Designing a nanobody against the UPF0102 protein FMG_0533

The site on FMG_0533, a UPF0102 protein from Bacillota, poses a problem of mixed chemistry. Aromatic rings lie among acidic and basic side chains, so a binder has to cover nonpolar surface while leaving charged groups either water or a polar partner.

Target sequence: MKMEKNRGKFAEDYACEYLTEKGYEIIDRNYSERIGELDIVCTYENFLVIVEVKARVDDKFGAPSDFVTSGKQDRIRKTTEIYIDKHDLYDYQPRFDVIEIYLDNFKLNHYIDAF

Starting nanobody: QVQLVETGGGLVQPGGSLRLSCTASGFTFSKFDMRWVRQAPGKGLEWLSGILPSSSSVTYADSVKGRFTISRDNAKNTLYLQMNSLQPDDTAVYFCAAVDLASVGNYSGGDPLEYWGQGTQVTVSS

Computed backbone of the complex, before any changes:
């Protein structure tokens, strides 16, 4: 059952609307390379901000601290280097954020510089 | 001040349809993330559906998917819930709920600022 794909799209769209409201500029979504994927790519001040989006059904589960494994973190960093090279974004400082969204309510946690 | 007023509830036969409205005032409606929630007699709150401020994405609880449709008209500051194929276990008080997108996120030091309507009764009975 692919209900999670529809809920993942809702969560990603919610994250984008939140980021836009907070002054971020969304420049790309769902960027893929063979080595890894970037959910949301945006800019904020001098930062190139890569945002990983996590959707949850409710807030019964604990903090998301270990949800992005060190292996996935490494793939995100390497994919970001490729993105920077392809789009000539060398003047920005990379920053890696996590946004966690609870689908059954309005809760959104934004973890700036999460890794 | 933010106000949310639900209308459109009432008595309907099984298999029938109702359209609920939630009229919002006191703010820029297009910045509000909206939900429909219900509370059946003697039960807790059950989230039903959500719609983003720009009407770009919607989501539904499995219990209502395919029967209920959420929509919004930003020009009228109104949120809608079209309810089809109603059954007796859909009997509940139906609430709209909202949060200003500017208050979303954990930077405010707490939960987002939620606003709730007073609810409208839907009764599905023969």
């Amino acid at each position: 059952m692919k209900m999670e794909k529809n809920r993942g799209k809702f969560a990603e769209d919610y994250a984008c609307e939140y980021l836009t409201e907070k002054g971020y500029e969304i420049i790309d979504r769902n960027y893929s390379e063979r080595i890894g994927e970037l959910d949301i790519v945006c800019t904020y001040e001098n930062f190139l901000v890569i945002v990983e989006v996590k959707a949850r059904v409710d807030d019964k589960f604990g903090a998301p601290s270990d949800f992005v494994t060190s292996g996935k973190q490494d793939r995100i960093r390497k994919t970001t280097e490729i993105y920077i090279d392809k789009h000539d974004l060398y003047d920005y400082q990379p920053r890696f954020d996590v946004i966690e969204i609870y689908l059954d309510n309005f809760k959104l946690n934004h973890y700036i510089d999460a890794f | 001040q933010v106000q949310l007023v639900e209308t459109g509830g009432g008595l309907v036969q099984p298999g029938g349809s109702l359209r609920l409205s939630c009229t919002a005032s006191g703010f820029t409606f297009s910045k509000f993330d909206m939900r429909w929630v219900r509370q059946a007699p003697g039960k807790g709150l059950e989230w039903l559906s959500g719609i983003l401020p720009s009407s770009s994405s919607v989501t539904y609880a499995d219990s209502v998917k395919g029967r209920f449709t959420i929509s919004r008209d930003n020009a009228k500051n109104t949120l809608y819930l079209q309810m089809n194929s109603l059954q007796p276990d859909d009997t509940a008080v139906y609430f709209c709920a909202a949060v200003d997108l500017a208050s979303v996120g954990n930077y405010s030091g707490g939960d987002p600022l939620e606003y709730w309507g007073q609810g409208t009764q839907v009764t599905v009975s023969s």

All structures and rankings here were computed, and no affinity was measured. Residues are numbered sequentially along each chain, without an antibody numbering scheme, and CDR1 to CDR3 are the nanobody's binding loops.

1. The first variant had aspartate in place of Glu114, a CDR3 residue resting against target Phe106. It ranked far worse than the start, and no reliable binding pose emerged. The charge was unchanged, so the shorter reach may have mattered.

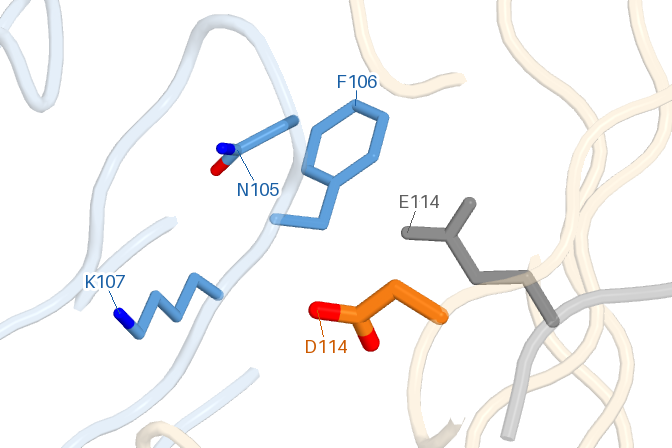
Aspartate in place of Glu114 near target Phe106, with the old side chain gray, the new one orange and target residues blue. These views use one predicted model apiece and draw its polar contacts as dashes; the text counts only contacts that most of the models share.

2. Histidine went in place of Asn106 in CDR3, which touched target Asn109 and hydrogen-bonded to the backbone of target His110. Predicted binding was far weaker, and the nanobody could not be placed with confidence. Perhaps the ring could not reproduce the small amide's hydrogen-bond geometry.

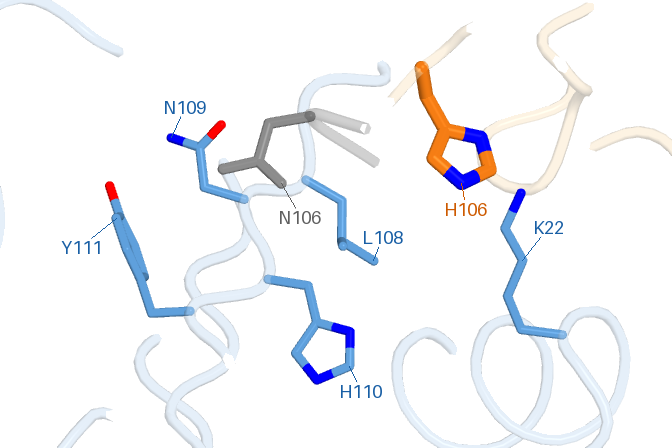
Histidine in place of Asn106, overlaid on the earlier pose beside target Asn109 and His110.

3. Methionine in place of Leu52 came with valine in place of Ala98. The CDR2 leucine nestled among target Phe10, Asp13, Tyr14 and Glu17, while the CDR3 alanine grazed target Phe106. The pair was predicted to destabilize the complex greatly. No dependable pose remained, and neither mutation could be blamed separately.

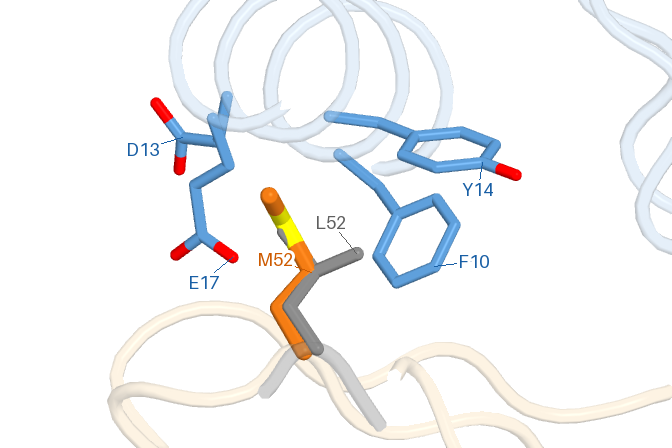
Methionine in place of Leu52, overlaid on the earlier pose among target Phe10, Asp13, Tyr14 and Glu17.

4. CDR2 received glycine in place of Ser56 and leucine in place of Val58, residues that only brushed target Lys9 and Phe10, respectively. This variant ranked better and became the best design so far. Neither new residue made much contact, but framework Trp47 gained a hydrogen bond to the backbone of target Asp104 and packing against target Asn105 and Phe106. Although hydrogen bonds were lost elsewhere, the nanobody may have settled more favorably.

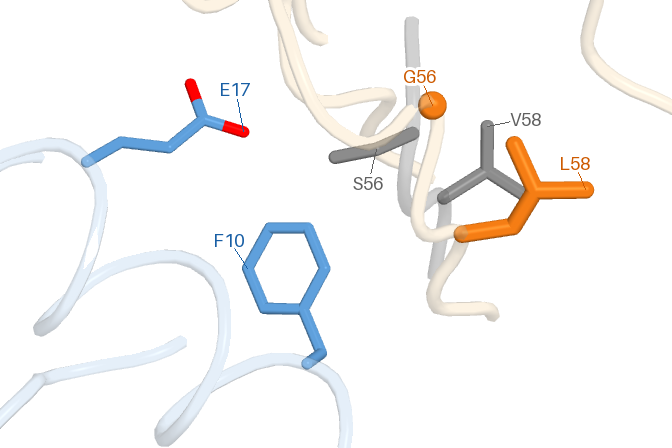
Glycine in place of Ser56 and leucine in place of Val58, with target Phe10 and Glu17.

5. In CDR1, methionine stood in place of Asp33, which hydrogen-bonded to target Tyr14 and lay against both that ring and target Phe106. Predicted binding was stronger, and the mutation was carried forward. Methionine touched both rings without the hydrogen bond, probably suiting them better than a carboxylate, which is costly to remove from water.

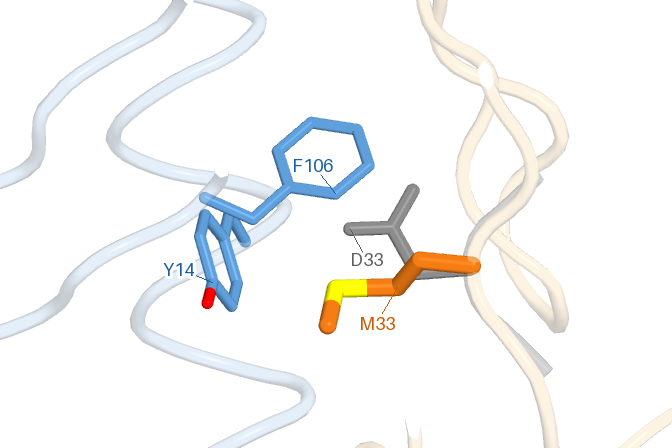
Methionine in place of Asp33, with target Tyr14 and Phe106.

6. Tyrosine in place of Pro53 accompanied glutamine in place of Ser55. Both old CDR2 residues met target Glu17, proline by packing and serine by backbone and side-chain hydrogen bonds. The variant ranked worse and was dropped. Tyrosine kept the packing, but glutamine made no lasting contact, so the lost hydrogen bonds were a plausible, unisolated cause.

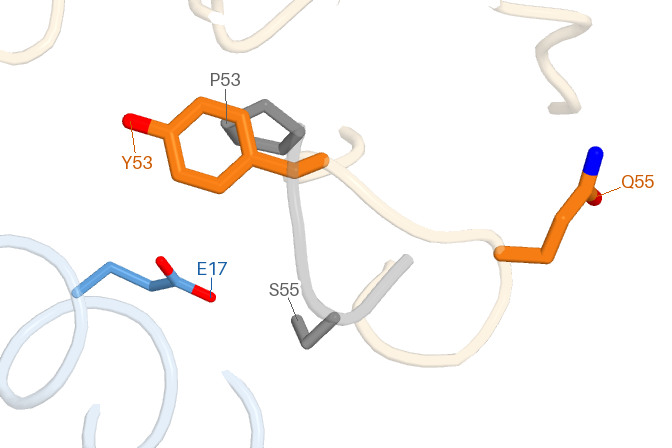
Tyrosine in place of Pro53 and glutamine in place of Ser55 near target Glu17, with the old binder overlaid on the new pose.

7. CDR3 took asparagine in place of Leu101, which covered target Tyr14, Glu17, Tyr18 and Glu21, and leucine in place of Val104, which touched target Tyr18 and Leu108. Predicted binding was much weaker. Asparagine only skimmed Tyr14, whereas the new leucine still reached Leu108 and made a backbone hydrogen bond to target Lys22. Lost packing at position 101 seemed the likelier cause.

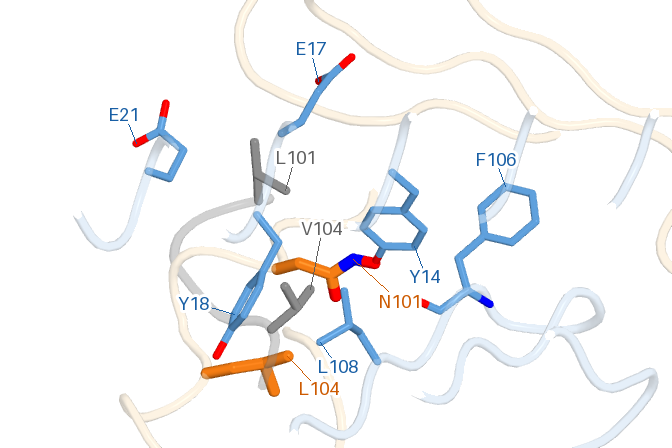
Asparagine in place of Leu101 and leucine in place of Val104, with target Tyr14, Tyr18 and Leu108.

8. Phenylalanine in place of Ser55 was paired with proline in place of Ser57. These serines hydrogen-bonded to target Glu17 and Asp13, respectively. The result ranked far worse. Phenylalanine lay against target Asp13, Cys16 and Glu17, and proline scarcely reached target Phe10. Packing apparently could not replace hydrogen bonds to the acids, though proline may also have distorted the loop.

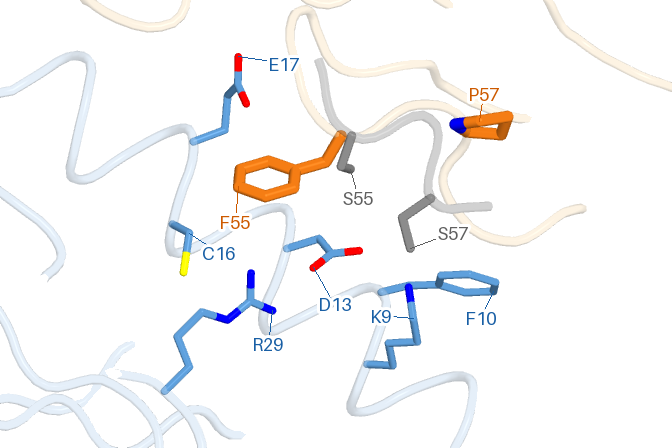
Phenylalanine in place of Ser55 and proline in place of Ser57, with target Phe10, Asp13, Cys16 and Glu17.

9. Glycine was tried in place of Ser54, a CDR2 residue that touched target Glu17 and hydrogen-bonded to it through the backbone. The ranking hardly moved, and serine stayed. Glycine lost the packing but kept the backbone bond, suggesting that the serine side chain contributed little.

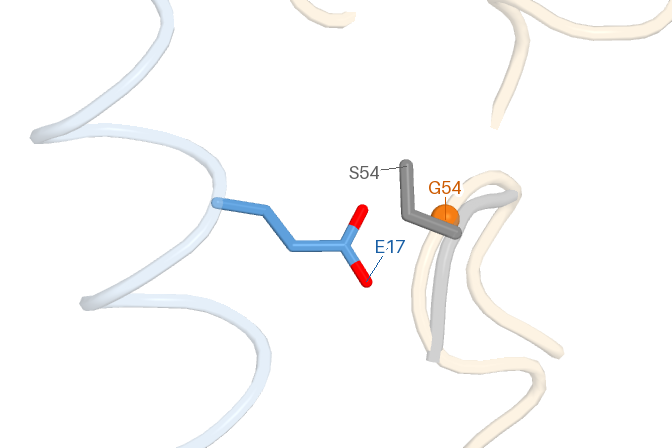
Glycine in place of Ser54, beside target Glu17.

10. Aspartate went in place of Val104, the CDR3 neighbor of target Tyr18 and Leu108. This was predicted to destabilize the complex severely. Aspartate formed a salt bridge with target Lys22 but gave up the valine's packing, and the ion pair probably could not repay that loss.

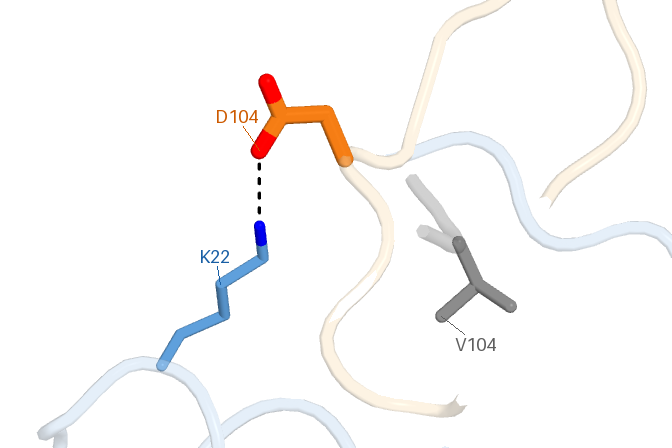
Aspartate in place of Val104 near target Lys22, with the old binder overlaid on the new pose.

11. Methionine in place of Val104 altered the same contact with target Tyr18 and Leu108. Predicted binding was essentially unchanged, so valine remained. Methionine leaned on target Tyr14 and Tyr18, and its backbone hydrogen-bonded to target Lys22. Nonpolar character seemed to matter more here than exact shape.

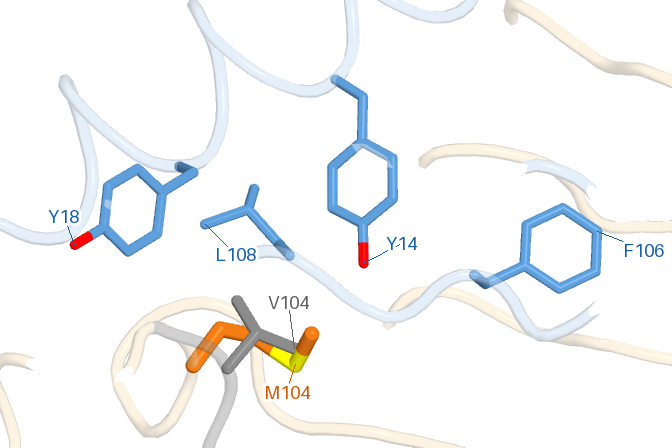
Methionine in place of Val104, with target Tyr14, Tyr18 and Leu108.

12. Tyrosine was put in place of Ser54, which met target Glu17 through packing and a backbone hydrogen bond. The mutation was predicted to stabilize the complex and joined the best design so far. Both contacts persisted, while binder Thr59 gained a hydrogen bond to target Asn6 and binder Val104 reached target Tyr14. The ring may have covered Glu17 more fully, although the contacts did not settle the reason.

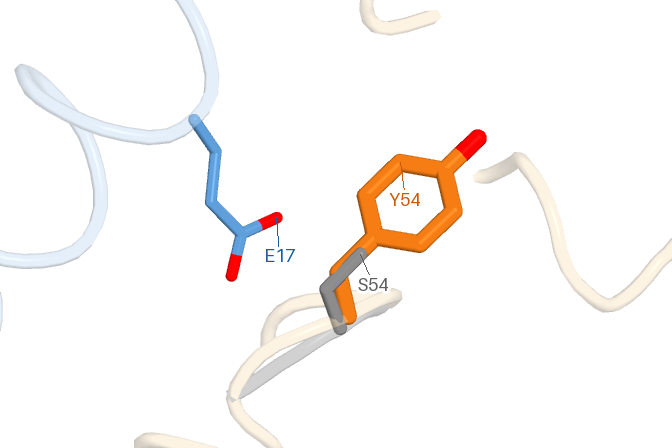
Tyrosine in place of Ser54, beside target Glu17.

13. CDR2 next carried lysine in place of Ser57, which touched and hydrogen-bonded to target Asp13. It ranked worse. Lysine formed a salt bridge with Asp13 and lay against target Phe10, but binder Thr59 lost its bond to target Asn6. Immobilizing and partly burying a long, charged chain may have cost more than it returned.

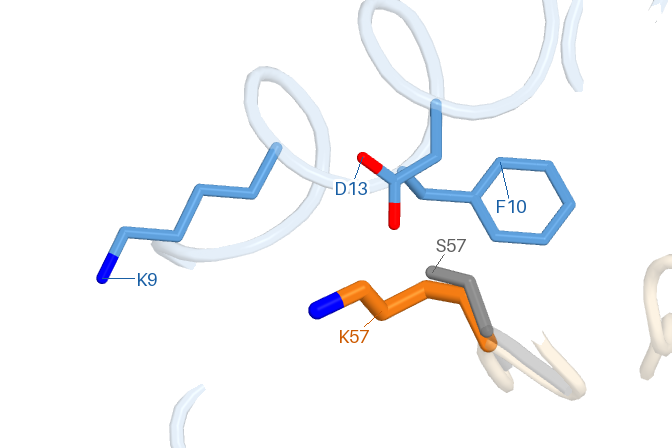
Lysine in place of Ser57, with target Lys9, Phe10 and Asp13.

14. Glycine in place of Leu52 changed the residue seated among target Phe10, Asp13, Tyr14 and Glu17. Predicted binding became far weaker. Glycine hardly reached Phe10, and binder Tyr54 and Ser55 lost their hydrogen bonds to Glu17. Leucine probably both filled this space and positioned the loop.

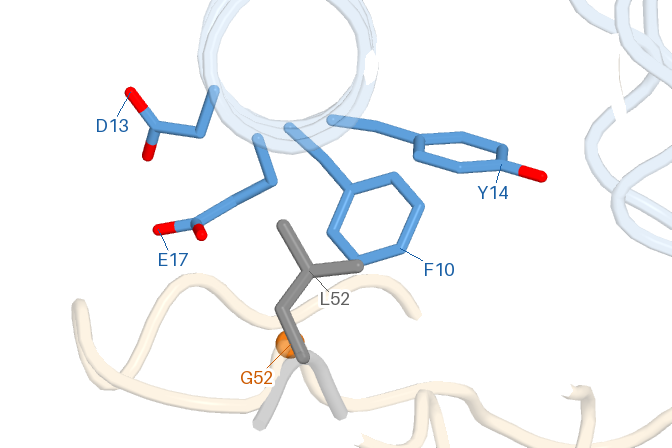
Glycine in place of Leu52, with target Phe10, Asp13, Tyr14 and Glu17.

15. Serine returned in place of Gly56, which lay at the fringe of target Glu17. The variant ranked about the same, and glycine was retained. Serine's contact was equally marginal. This suggested that Leu58 accounted for the gain in variant 4, although the background had since changed.

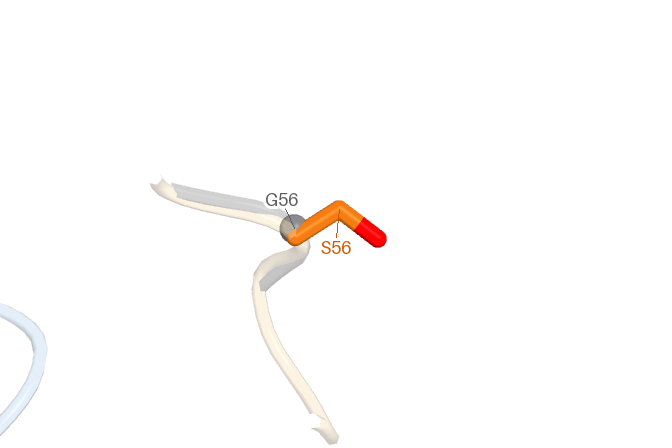
Serine in place of Gly56, with no target residue close enough to be drawn.

16. Phenylalanine stood in place of Leu101, which spanned target Tyr14, Glu17, Tyr18 and Glu21. Predicted binding was weaker. The ring touched the same residues, and binder Asp111 gained a salt bridge with target Lys107, but binder Ala102 and Thr59 lost their respective contacts with target Glu21 and Asn6. The extra bulk may have shifted the nanobody.

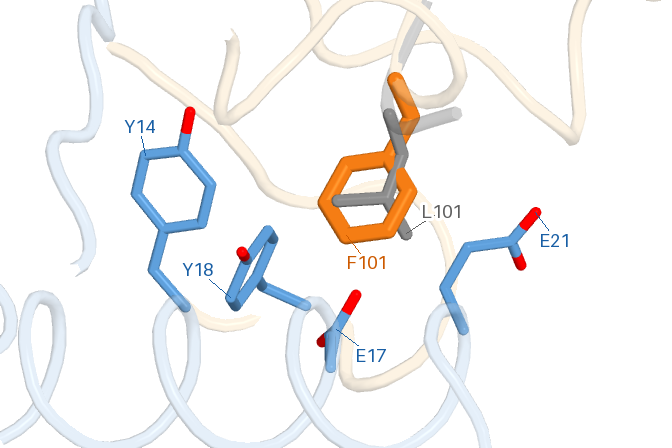
Phenylalanine in place of Leu101, with target Tyr14, Glu17, Tyr18 and Glu21.

The best design overall was variant 12, carrying Met33, Tyr54, Gly56 and Leu58. It ranked far better than the start, and its interface was predicted with confidence.

Final nanobody: QVQLVETGGGLVQPGGSLRLSCTASGFTFSKFMMRWVRQAPGKGLEWLSGILPYSGSLTYADSVKGRFTISRDNAKNTLYLQMNSLQPDDTAVYFCAAVDLASVGNYSGGDPLEYWGQGTQVTVSS

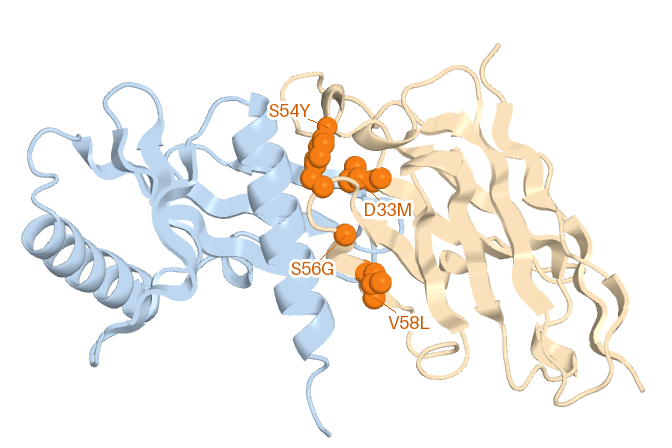
The whole final complex, with the target pale blue, the binder pale orange and side chains that differ from the start as orange spheres.

The predictions favored nonpolar binder side chains over the target's aromatic surface: methionine at 33 against Tyr14 and Phe106, leucine at 52 against Phe10 and Tyr14, and leucine at 101 with valine or methionine at 104 against Tyr14 and Tyr18. Around this core they favored small polar residues, with binder Ser55 and Ser57 bonding to target Glu17 and Asp13, and binder Asn106 to the backbone of target His110. The binder's Tyr54, Glu114 and probably Leu58 were also preferred, for less evident reasons.

They disfavored emptying position 52, placing an aromatic ring at 101, and exchanging the small hydrogen-bonding residues for bulky ones. Charge at 57 or 104 was also best avoided, since both variants that introduced it ranked worse despite forming a salt bridge.